Scientist: The target is a VOC domain-containing protein from bacteria.
Target sequence: MITGLAHTGICVPDCAAAVAFYREVLGLQVLSPPFVMAGNAIRDDMGGLVSDPTMKAAIVGLPGDGDRVLEVIEYLNIEGSGHRAAAALSDHGLTHVALICDDLDSTRADLESKGVRFLVDGIAEVARVRTTWFADPWGVVFILVEKSRPERPYFAQWD
The binder is an 80-residue minibinder.
Starting binder sequence: SEEEALKELLIEYVKQFYEANGETEEAKALVAALKKLSPEEVLKKGKEKLPPETQRAFDSYFVDSDNSISLAEQVKLQQQ

Structure prediction before any mutation:
Amino acid sequence: MITGLAHTGICVPDCAAAVAFYREVLGLQVLSPPFVMAGNAIRDDMGGLVSDPTMKAAIVGLPGDGDRVLEVIEYLNIEGSGHRAAAALSDHGLTHVALICDDLDSTRADLESKGVRFLVDGIAEVARVRTTWFADPWGVVFILVEKSRPERPYFAQWD
Amino acid sequence: SEEEALKELLIEYVKQFYEANGETEEAKALVAALKKLSPEEVLKKGKEKLPPETQRAFDSYFVDSDNSISLAEQVKLQQQ
Repeated sequence: MITGLAHTGICVPDCAAAVAFYREVLGLQVLSPPFVMAGNAIRDDMGGLVSDPTMKAAIVGLPGDGDRVLEVIEYLNIEGSGHRAAAALSDHGLTHVALICDDLDSTRADLESKGVRFLVDGIAEVARVRTTWFADPWGVVFILVEKSRPERPYFAQWD
Repeated sequence: SEEEALKELLIEYVKQFYEANGETEEAKALVAALKKLSPEEVLKKGKEKLPPETQRAFDSYFVDSDNSISLAEQVKLQQQ
């Protein structure tokens, strides 16, 4: 029985640089540092998907948020294509990662001051959440979400 | 020895954690201090320098894992 959604994996050309961005710009915490993983356990897990992988992997997120973390992976022995995740939201497949924030105006202003390129001009309100969109340096699309009722799921903000 | 390799692996993990958190000078100081200690002391005192979740990640990867490559080889992988 599936009991939850957990982490999201992000493949990057430079794990240390991506971790620095997620920590310094997005304010996520390093929960596990960039560290090289290889061997039989890795081959048993994913060797059918990636040939004989040697990877540098890190985990970033917020303490106490359980399994909801980002896993940042750089393959050291396999050349990445440099293609990003879905270029448009209408492309089939995984399109974006959502981040919750407490104050969208100040969060957006802070990220803009740090050079983050926002994909939309301002902040919209939909279903009583406030939203805005940006991309990271590797083309991963993020939506920032401010909930009207922080204790409720983002999709259940009424009453 | 396997104990010495695990000591070296944990020292590198602590180093990488502090460096990833922008604490390069503290990383240097911790490495120097930990290298002076026995493997048993490093496994205790080195882990205490990490948040609990990060300690658990290290244990899951390198202590509690059935992995056919040696700990000495794991150390060499980190030096790439």
Every structure here, and every verdict on binding, comes from a computed prediction of the interface, not from a measurement.

Scientist: The first mutation is G22→F, in the binder's loop after helix 1. G22 only grazes the target's R23. Is the variant predicted to be a worse binder than the working design?

Colleague: Yes, it is predicted to bind worse, so G22 stays. F22 does find contacts, packing against the target's A20, R23 and E24, and the binder's S68 gains a hydrogen bond to the target's R43. But the binder's F17 no longer packs on the target's V30. Perhaps the bulky ring disturbs the neighboring helix.

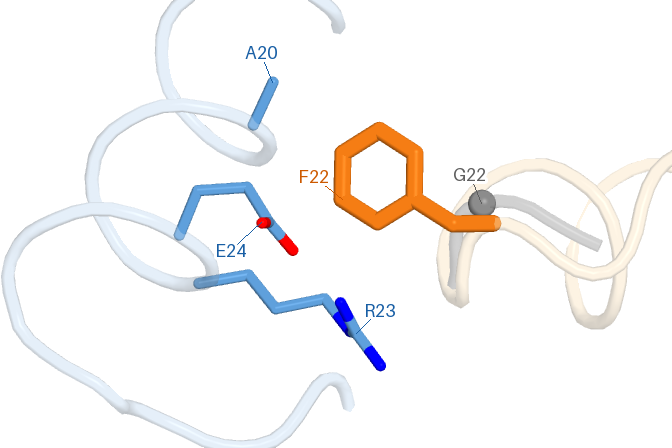
Close-up of G22→F, with the old side chain in gray, the new one in orange and the target's A20, R23 and E24 in blue. Throughout, dashed lines are the polar contacts of just the one model drawn; only those that persist from model to model count as bonds in the text.

Scientist: Next, two mutations together: F17→W in helix 1 and Q78→N in helix 5. F17 packs on the target's V30 and P33. Q78 packs on F35 and V36 of the target, and its side chain hydrogen-bonds to V36's backbone. I hope you don't mind my asking, but do they reduce the predicted hold on the target?

Colleague: No, the predicted hold becomes firmer, and both mutations carry forward. W17 still packs on the target's P33 and now hydrogen-bonds to the backbone of V30, something phenylalanine's side chain cannot do. N78 keeps all of Q78's contacts. That may favor tryptophan, but the pair was changed together, so neither gets sole credit.

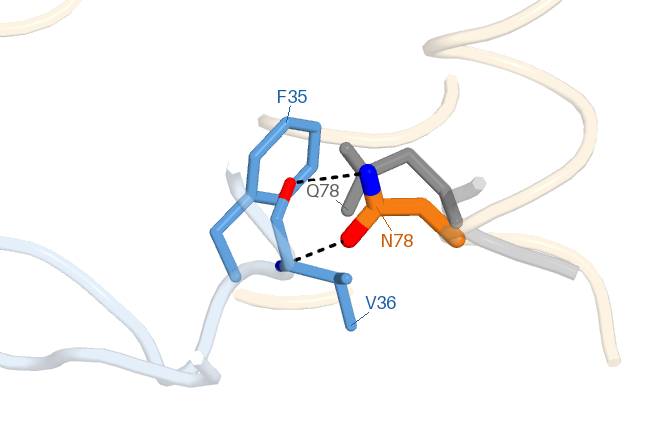
Close-up of Q78→N beside the target's F35 and V36.

Scientist: I only have budget for variants predicted to improve binding. Does W17→I with A20→F and N78→F qualify? W17 has the contacts you just described. A20, also in helix 1, packs on the target's V30 and hydrogen-bonds to R23 through its own backbone. N78 sits against the target's F35 and V36.

Colleague: It doesn't; predicted binding drops by a large margin, and the working design stands. The model finds no dependable placement for this variant, so there are no new contacts to read. One plausible factor is that isoleucine lacks tryptophan's polar group, but three changes at once can't be untangled.

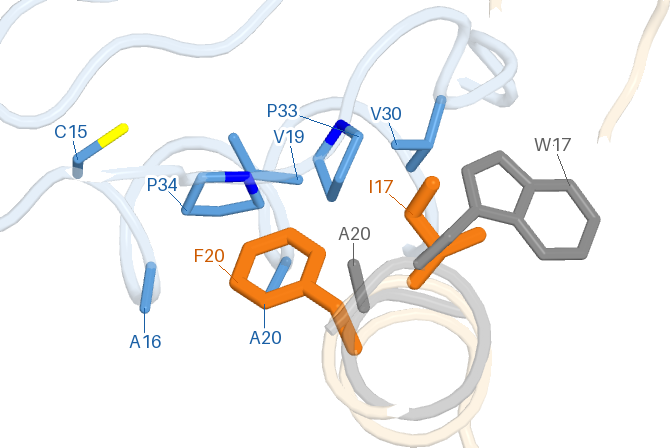
Close-up of W17→I and A20→F, laid onto the earlier design's pose, near the target's V19, A20, V30 and P33.

Scientist: Consider E12→H in helix 1, plus A57→T and F62→Y in helix 4. E12 and F62 both pack on the target's F35, while A57 lightly meets S32. Does the trio raise, lower or preserve predicted binding?

Colleague: It lowers it, by a wide margin in the prediction, and none of the three is kept. Again the modelled position is unreliable, so the contacts can't say which mutation does the harm. One possibility is that tyrosine's added hydroxyl suits a greasy contact less well than plain phenylalanine.

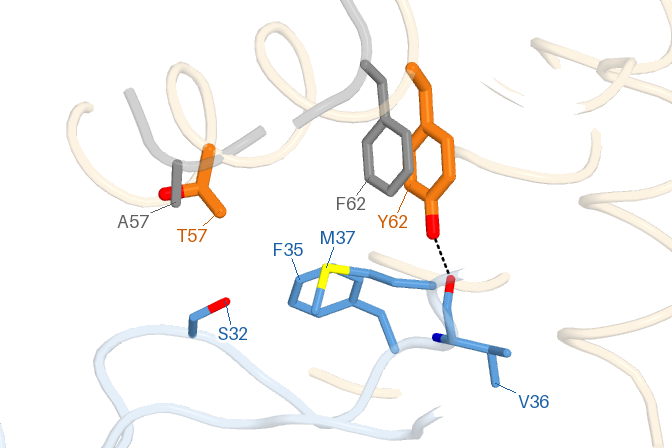
Close-up of F62→Y and A57→T near the target's S32, F35, V36 and M37.

Scientist: Hypothetically, would N21→L, A57→G and L77→F make the binder better or worse in the predictions? N21, at the end of helix 1, packs on the target's V30. A57 is still the light neighbor of S32, and L77 in helix 5 packs on V36.

Colleague: Worse, and by a lot, as predicted; the working design is unchanged. The variant has no trustworthy pose, so its contacts leave the result unexplained and the blame can't be divided.

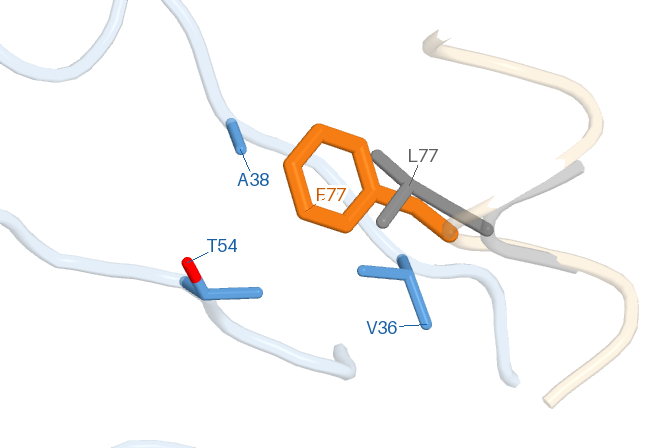
Close-up of L77→F near the target's V36, A38 and T54.

Scientist: Here is a single mutation, E12→V in helix 1. E12 packs on the target's F35. Would the change disrupt predicted binding?

Colleague: Yes, binding is predicted to be badly disrupted, so E12 stays. V12 keeps no lasting contact with the target, and the binder's Q16 also lets go of F35. Valine is shorter than glutamate, so it may simply not reach. With nothing else changed, this drop does belong to position 12.

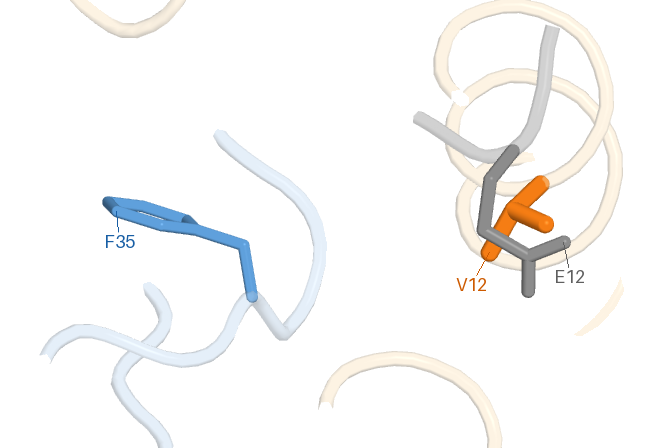
Close-up of E12→V beside the target's F35.

Scientist: Now Q16→F in helix 1, Y61→L in helix 4 and I69→S in helix 5. Q16 packs on the target's P33 and F35, Y61 packs on M37, and I69 brushes A38 and G39. Is this variant predicted to bind worse than the working design?

Colleague: Yes, far worse according to the predictions, and all three are dropped. No placement can be relied on, so the contacts don't tell us why, or which mutation matters.

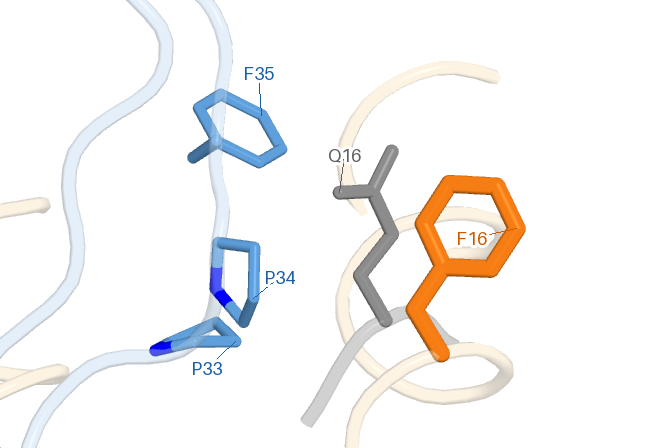
Close-up of Q16→F, laid onto the earlier design's pose, near the target's P33, P34 and F35.

Scientist: I hope this isn't a tedious question, but does Q74→L, in helix 5, reduce the predicted hold? Q74's side chain hydrogen-bonds to the backbone of the target's A38.

Colleague: No, the hold is predicted to be firmer, and L74 joins the working design. The hydrogen bond is gone, and L74 itself only skims the target's V36, M37 and A38. Meanwhile the binder's F62 now packs on M37. A greasy side chain probably suits this nonpolar patch better than an amide, and as the only change, it earns the credit.

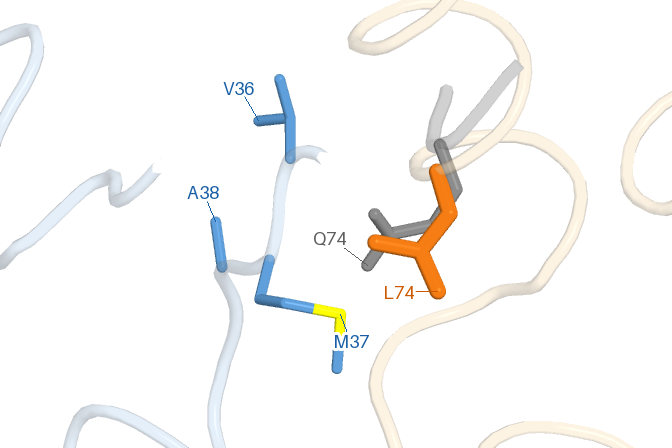
Close-up of Q74→L near the target's V36, M37 and A38.

Scientist: My budget still covers only predicted improvements. Does A57→F in helix 4 qualify? A57 just grazes the target's S32.

Colleague: It doesn't; predicted binding falls steeply, and A57 is retained. Yet F57 packs on the target's S32, M37 and I59, and the binder's S68 gains a hydrogen bond to N40. More contact is not the same as a better interface. The large ring may be too bulky for a spot that alanine fills lightly.

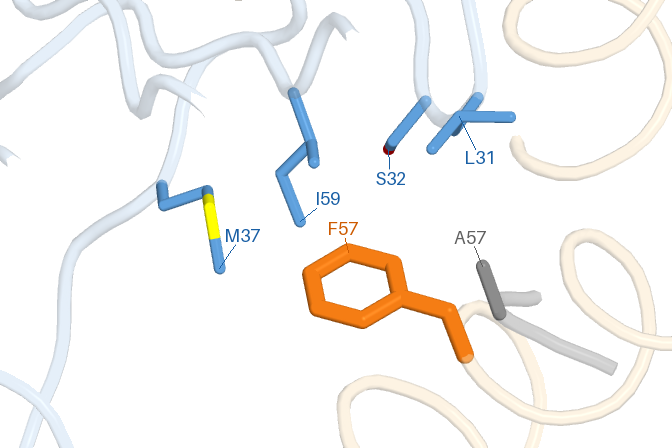
Close-up of A57→F near the target's L31, S32, M37 and I59.

Scientist: Consider Y13→M and W17→F in helix 1 with A57→Q in helix 4. Y13 hydrogen-bonds to the target's S32 and packs on P33 and F35. W17 hydrogen-bonds to V30's backbone and packs on P33, and A57 touches S32 lightly. Is predicted binding raised, lowered or preserved?

Colleague: Lowered, and heavily, in the predictions; none of these carries forward. M13 and F17 keep their packing but lose both hydrogen bonds, as neither side chain has a suitable polar group. Q57 does bond to the target's S32, and new contacts form at I42 and N40. Against that, the binder's Q16 loses F35, T54 loses its packing on L31, and F62 loses M37. The lost bonds probably matter, though the three effects can't be separated.

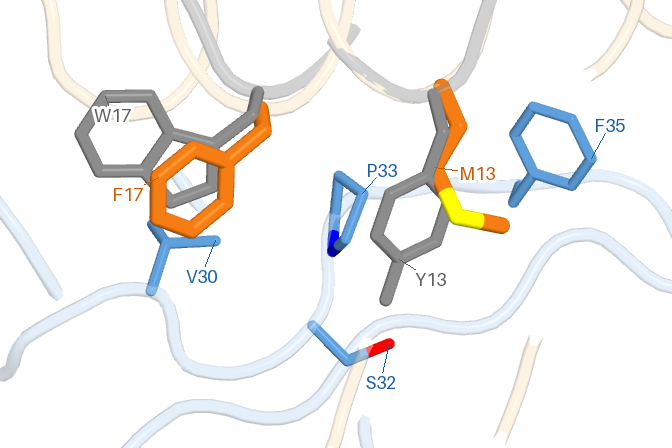
Close-up of Y13→M and W17→F near the target's V30, S32, P33 and F35.

Scientist: Hypothetically, would Q16→F alone make the predicted binding better or worse? Q16 in helix 1 packs on the target's P33 and F35.

Colleague: Worse, with a large predicted drop, so Q16 stays for now. An aromatic ring ought to like a proline and a phenylalanine, but the model gives no firm position for this variant, and the contacts don't explain the loss.

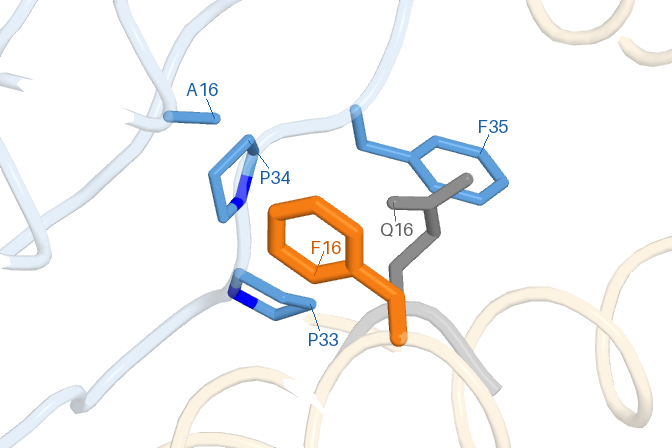
Close-up of Q16→F, laid onto the earlier design's pose, near the target's A16, P33, P34 and F35.

Scientist: Would T54→D in helix 4 disrupt predicted binding? T54 packs on the target's L31, and its side chain hydrogen-bonds to L31's backbone.

Colleague: Yes, severely, by the predictions, and T54 is kept. D54 only skims the target's L31, S32 and P33, without the hydrogen bond. Elsewhere, the binder's Y13 loses its bond to S32, W17 loses its bond to V30's backbone, and Q16 comes off P33; A20 picks up P33 in exchange. Placing a negative charge beside a greasy leucine is a likely cause.

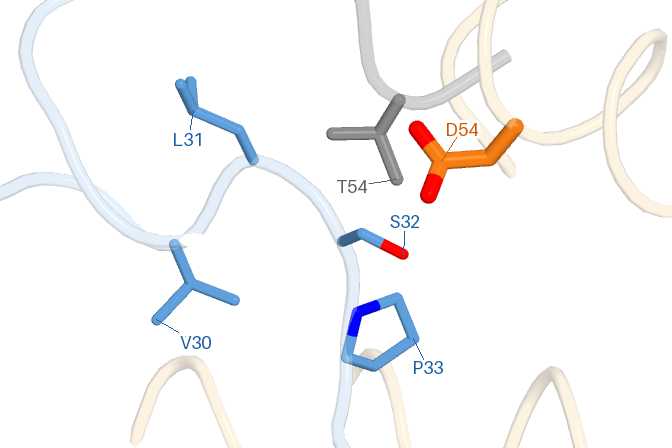
Close-up of T54→D near the target's V30, L31, S32 and P33.

Scientist: Now N21→F in helix 1 with N78→H in helix 5. N21 packs on the target's V30 and hydrogen-bonds to R23 through its own backbone. N78 packs on F35 and V36 and bonds to V36's backbone. Is this a worse binder than the working design, as predicted?

Colleague: Yes, much worse in the predictions, and both asparagines remain. The modelled pose isn't dependable, so the contacts can't assign the loss to either mutation.

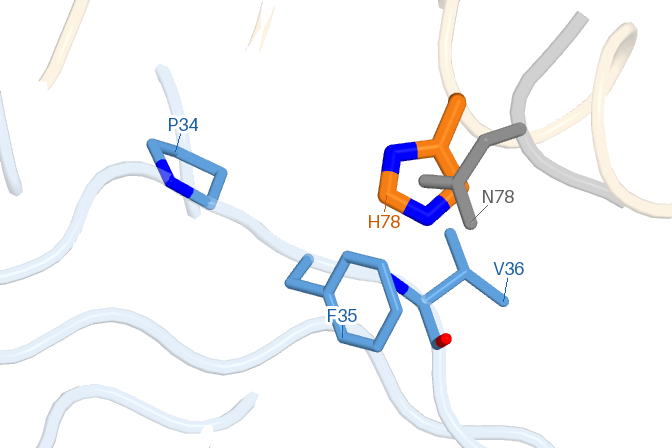
Close-up of N78→H near the target's P34, F35 and V36.

Scientist: If I may ask, do N21→V, G22→A and Y61→L reduce the predicted hold? N21 has the same contacts as before, G22 in the loop barely meets the target's R23, and Y61 in helix 4 lightly touches S32 and I59.

Colleague: Yes, the predicted hold is greatly reduced, and all three are left out. There is no reliable pose to examine, so the cause stays open, as does each mutation's share.

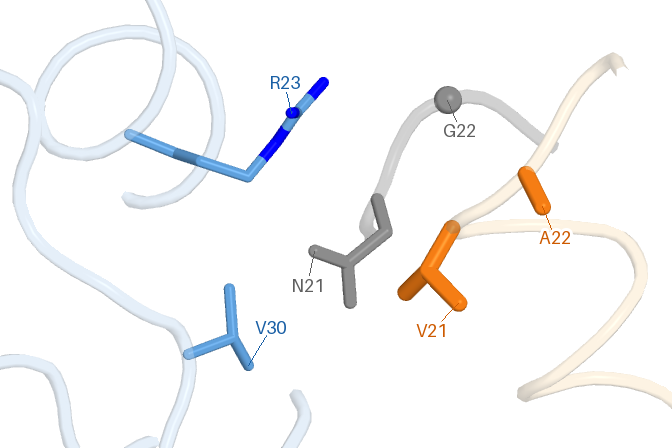
Close-up of N21→V and G22→A, laid onto the earlier design's pose, near the target's R23 and V30.

Scientist: Would W17→Y in helix 1 fit a budget reserved for predicted gains? W17 packs on the target's P33 and bonds to the backbone of V30.

Colleague: It wouldn't; predicted binding goes down, plainly though not drastically, and W17 stays. Y17 still packs on P33 but loses the bond to V30. The binder's F62 also leaves M37, while S68 gains a hydrogen bond to N40. Tyrosine is aromatic and polar too, so its smaller size may be what costs it the bond.

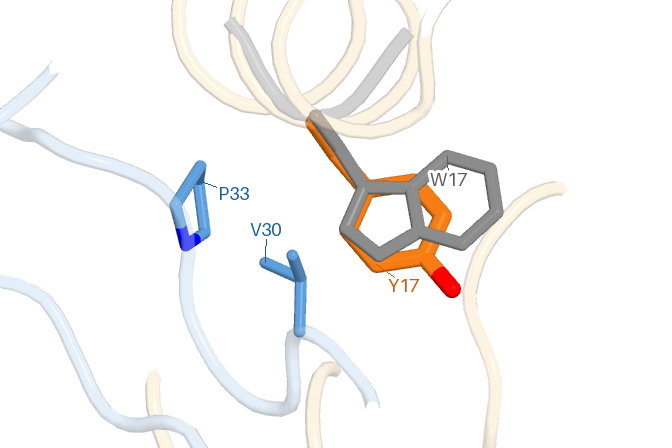
Close-up of W17→Y near the target's V30 and P33.

Scientist: Consider Y13→L in helix 1. Y13 hydrogen-bonds to the target's S32 and packs on P33 and F35. Does predicted binding rise, fall or hold steady?

Colleague: It falls a long way in the predictions, so Y13 remains. The pose is uncertain, but leucine has no polar group to replace the bond to S32, which is a reasonable suspect.

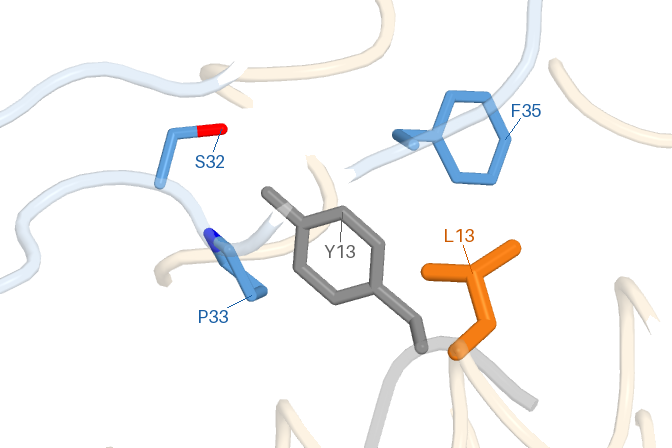
Close-up of Y13→L near the target's S32, P33 and F35.

Scientist: And hypothetically, does Y13→E, at that same position with the same contacts at stake, look better or worse?

Colleague: Worse, again by a large predicted margin, and Y13 holds its place. The placement is unclear here too. Glutamate is polar, but it brings a negative charge and no aromatic ring to pack on the target's P33 and F35, which probably hurts.

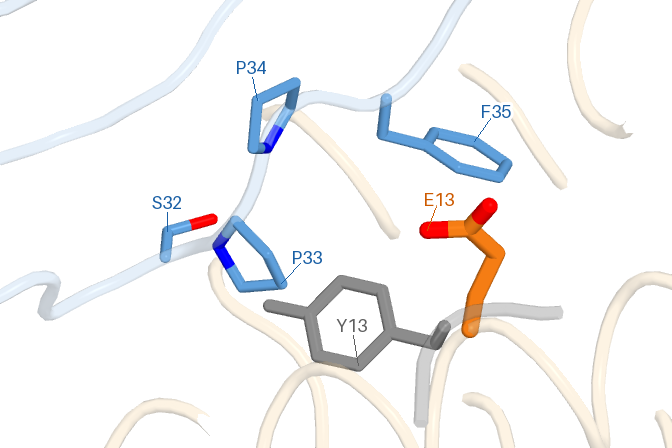
Close-up of Y13→E near the target's S32, P33, P34 and F35.

Scientist: Would Q16→F, Y61→L and I69→Q together disrupt predicted binding? Q16 packs on the target's P33 and F35, Y61 lightly touches S32 and I59, and I69 in helix 5 packs on A38 and G39.

Colleague: No, predicted binding is enhanced, and all three enter the working design. F16 packs on the same P33 and F35, L61 lightly touches S32 and M37, and Q69 has no lasting contact. The ring probably suits its greasy neighbors, yet Q16→F alone fared far worse. Its partners seem to matter, but the contacts don't show how.

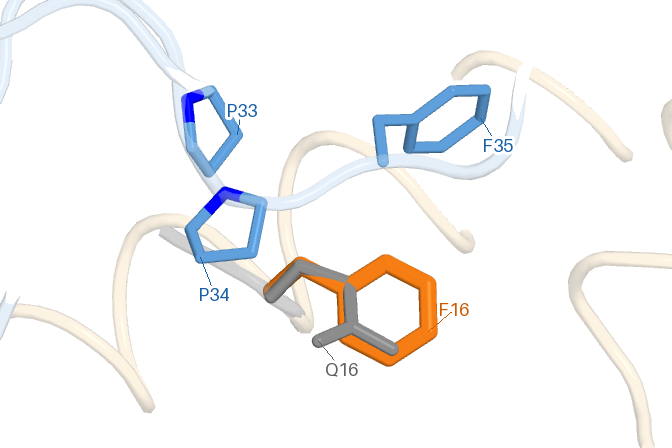
Close-up of Q16→F near the target's P33, P34 and F35.

Scientist: Is the binder predicted to be worse after L9→I in helix 1 and L61→N in helix 4? L9 packs on the target's F35, and L61 lightly touches S32 and M37.

Colleague: No, it is predicted to bind about the same, so the working design is not replaced. I9 still packs on F35, N61 has no steady contact, and the binder's E12 comes off F35. Isoleucine and leucine are similarly greasy, which may be why little changes at position 9.

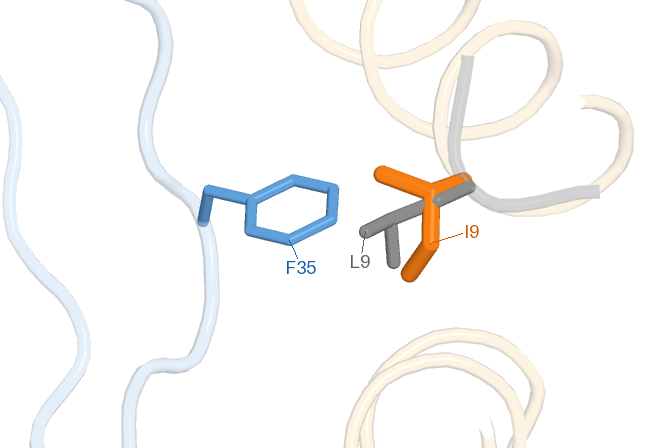
Close-up of L9→I beside the target's F35.

Scientist: Which design is the overall best, then?

Colleague: The one carrying Q16→F, F17→W, Y61→L, I69→Q, Q74→L and Q78→N. It is predicted to bind far better than the starting design.
Final binder sequence: SEEEALKELLIEYVKFWYEANGETEEAKALVAALKKLSPEEVLKKGKEKLPPETQRAFDSLFVDSDNSQSLAELVKLNQQ

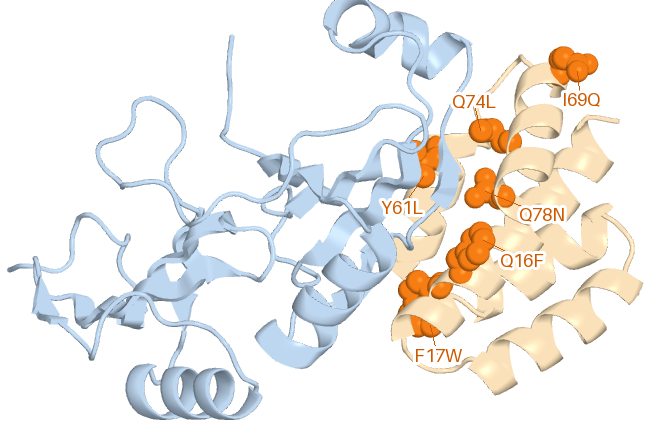
The whole final complex, with the target in pale blue, the binder in pale orange and the side chains that differ from the start as orange spheres.

Scientist: So what does this target want from a binder?

Colleague: The predictions favor a greasy, partly aromatic face against the target's V30 to M37 strand, with a few well-placed hydrogen bonds. Helix 1 carries much of it. Position 13 wants tyrosine, which packs and bonds to S32; leucine and glutamate each failed alone. Position 17 favors tryptophan over tyrosine, while the case against phenylalanine rests on combined changes. Position 12 wants glutamate rather than valine, and position 9 seems to accept leucine or isoleucine. Phenylalanine at 16 helps only in the right company.

In helix 4, keep threonine at 54, where it packs on L31 and bonds to its backbone, and avoid aspartate. Keep 57 small: phenylalanine failed there alone, and every other replacement failed in combination. F62 packs on F35 and M37 and is best left alone, though its tyrosine version was tested only in a group.

In helix 5, leucine at 74 is a clear predicted gain. L77 and N78 look worth keeping against V36, but their replacements were never tested singly. The same caution covers A20 and N21, near R23 and V30. In the loop, G22 should not become phenylalanine.

Above all, avoid adding bulk just to gain contacts, putting negative charge at 13 or 54, or giving up the hydrogen bonds to S32 and to the backbones of V30 and L31.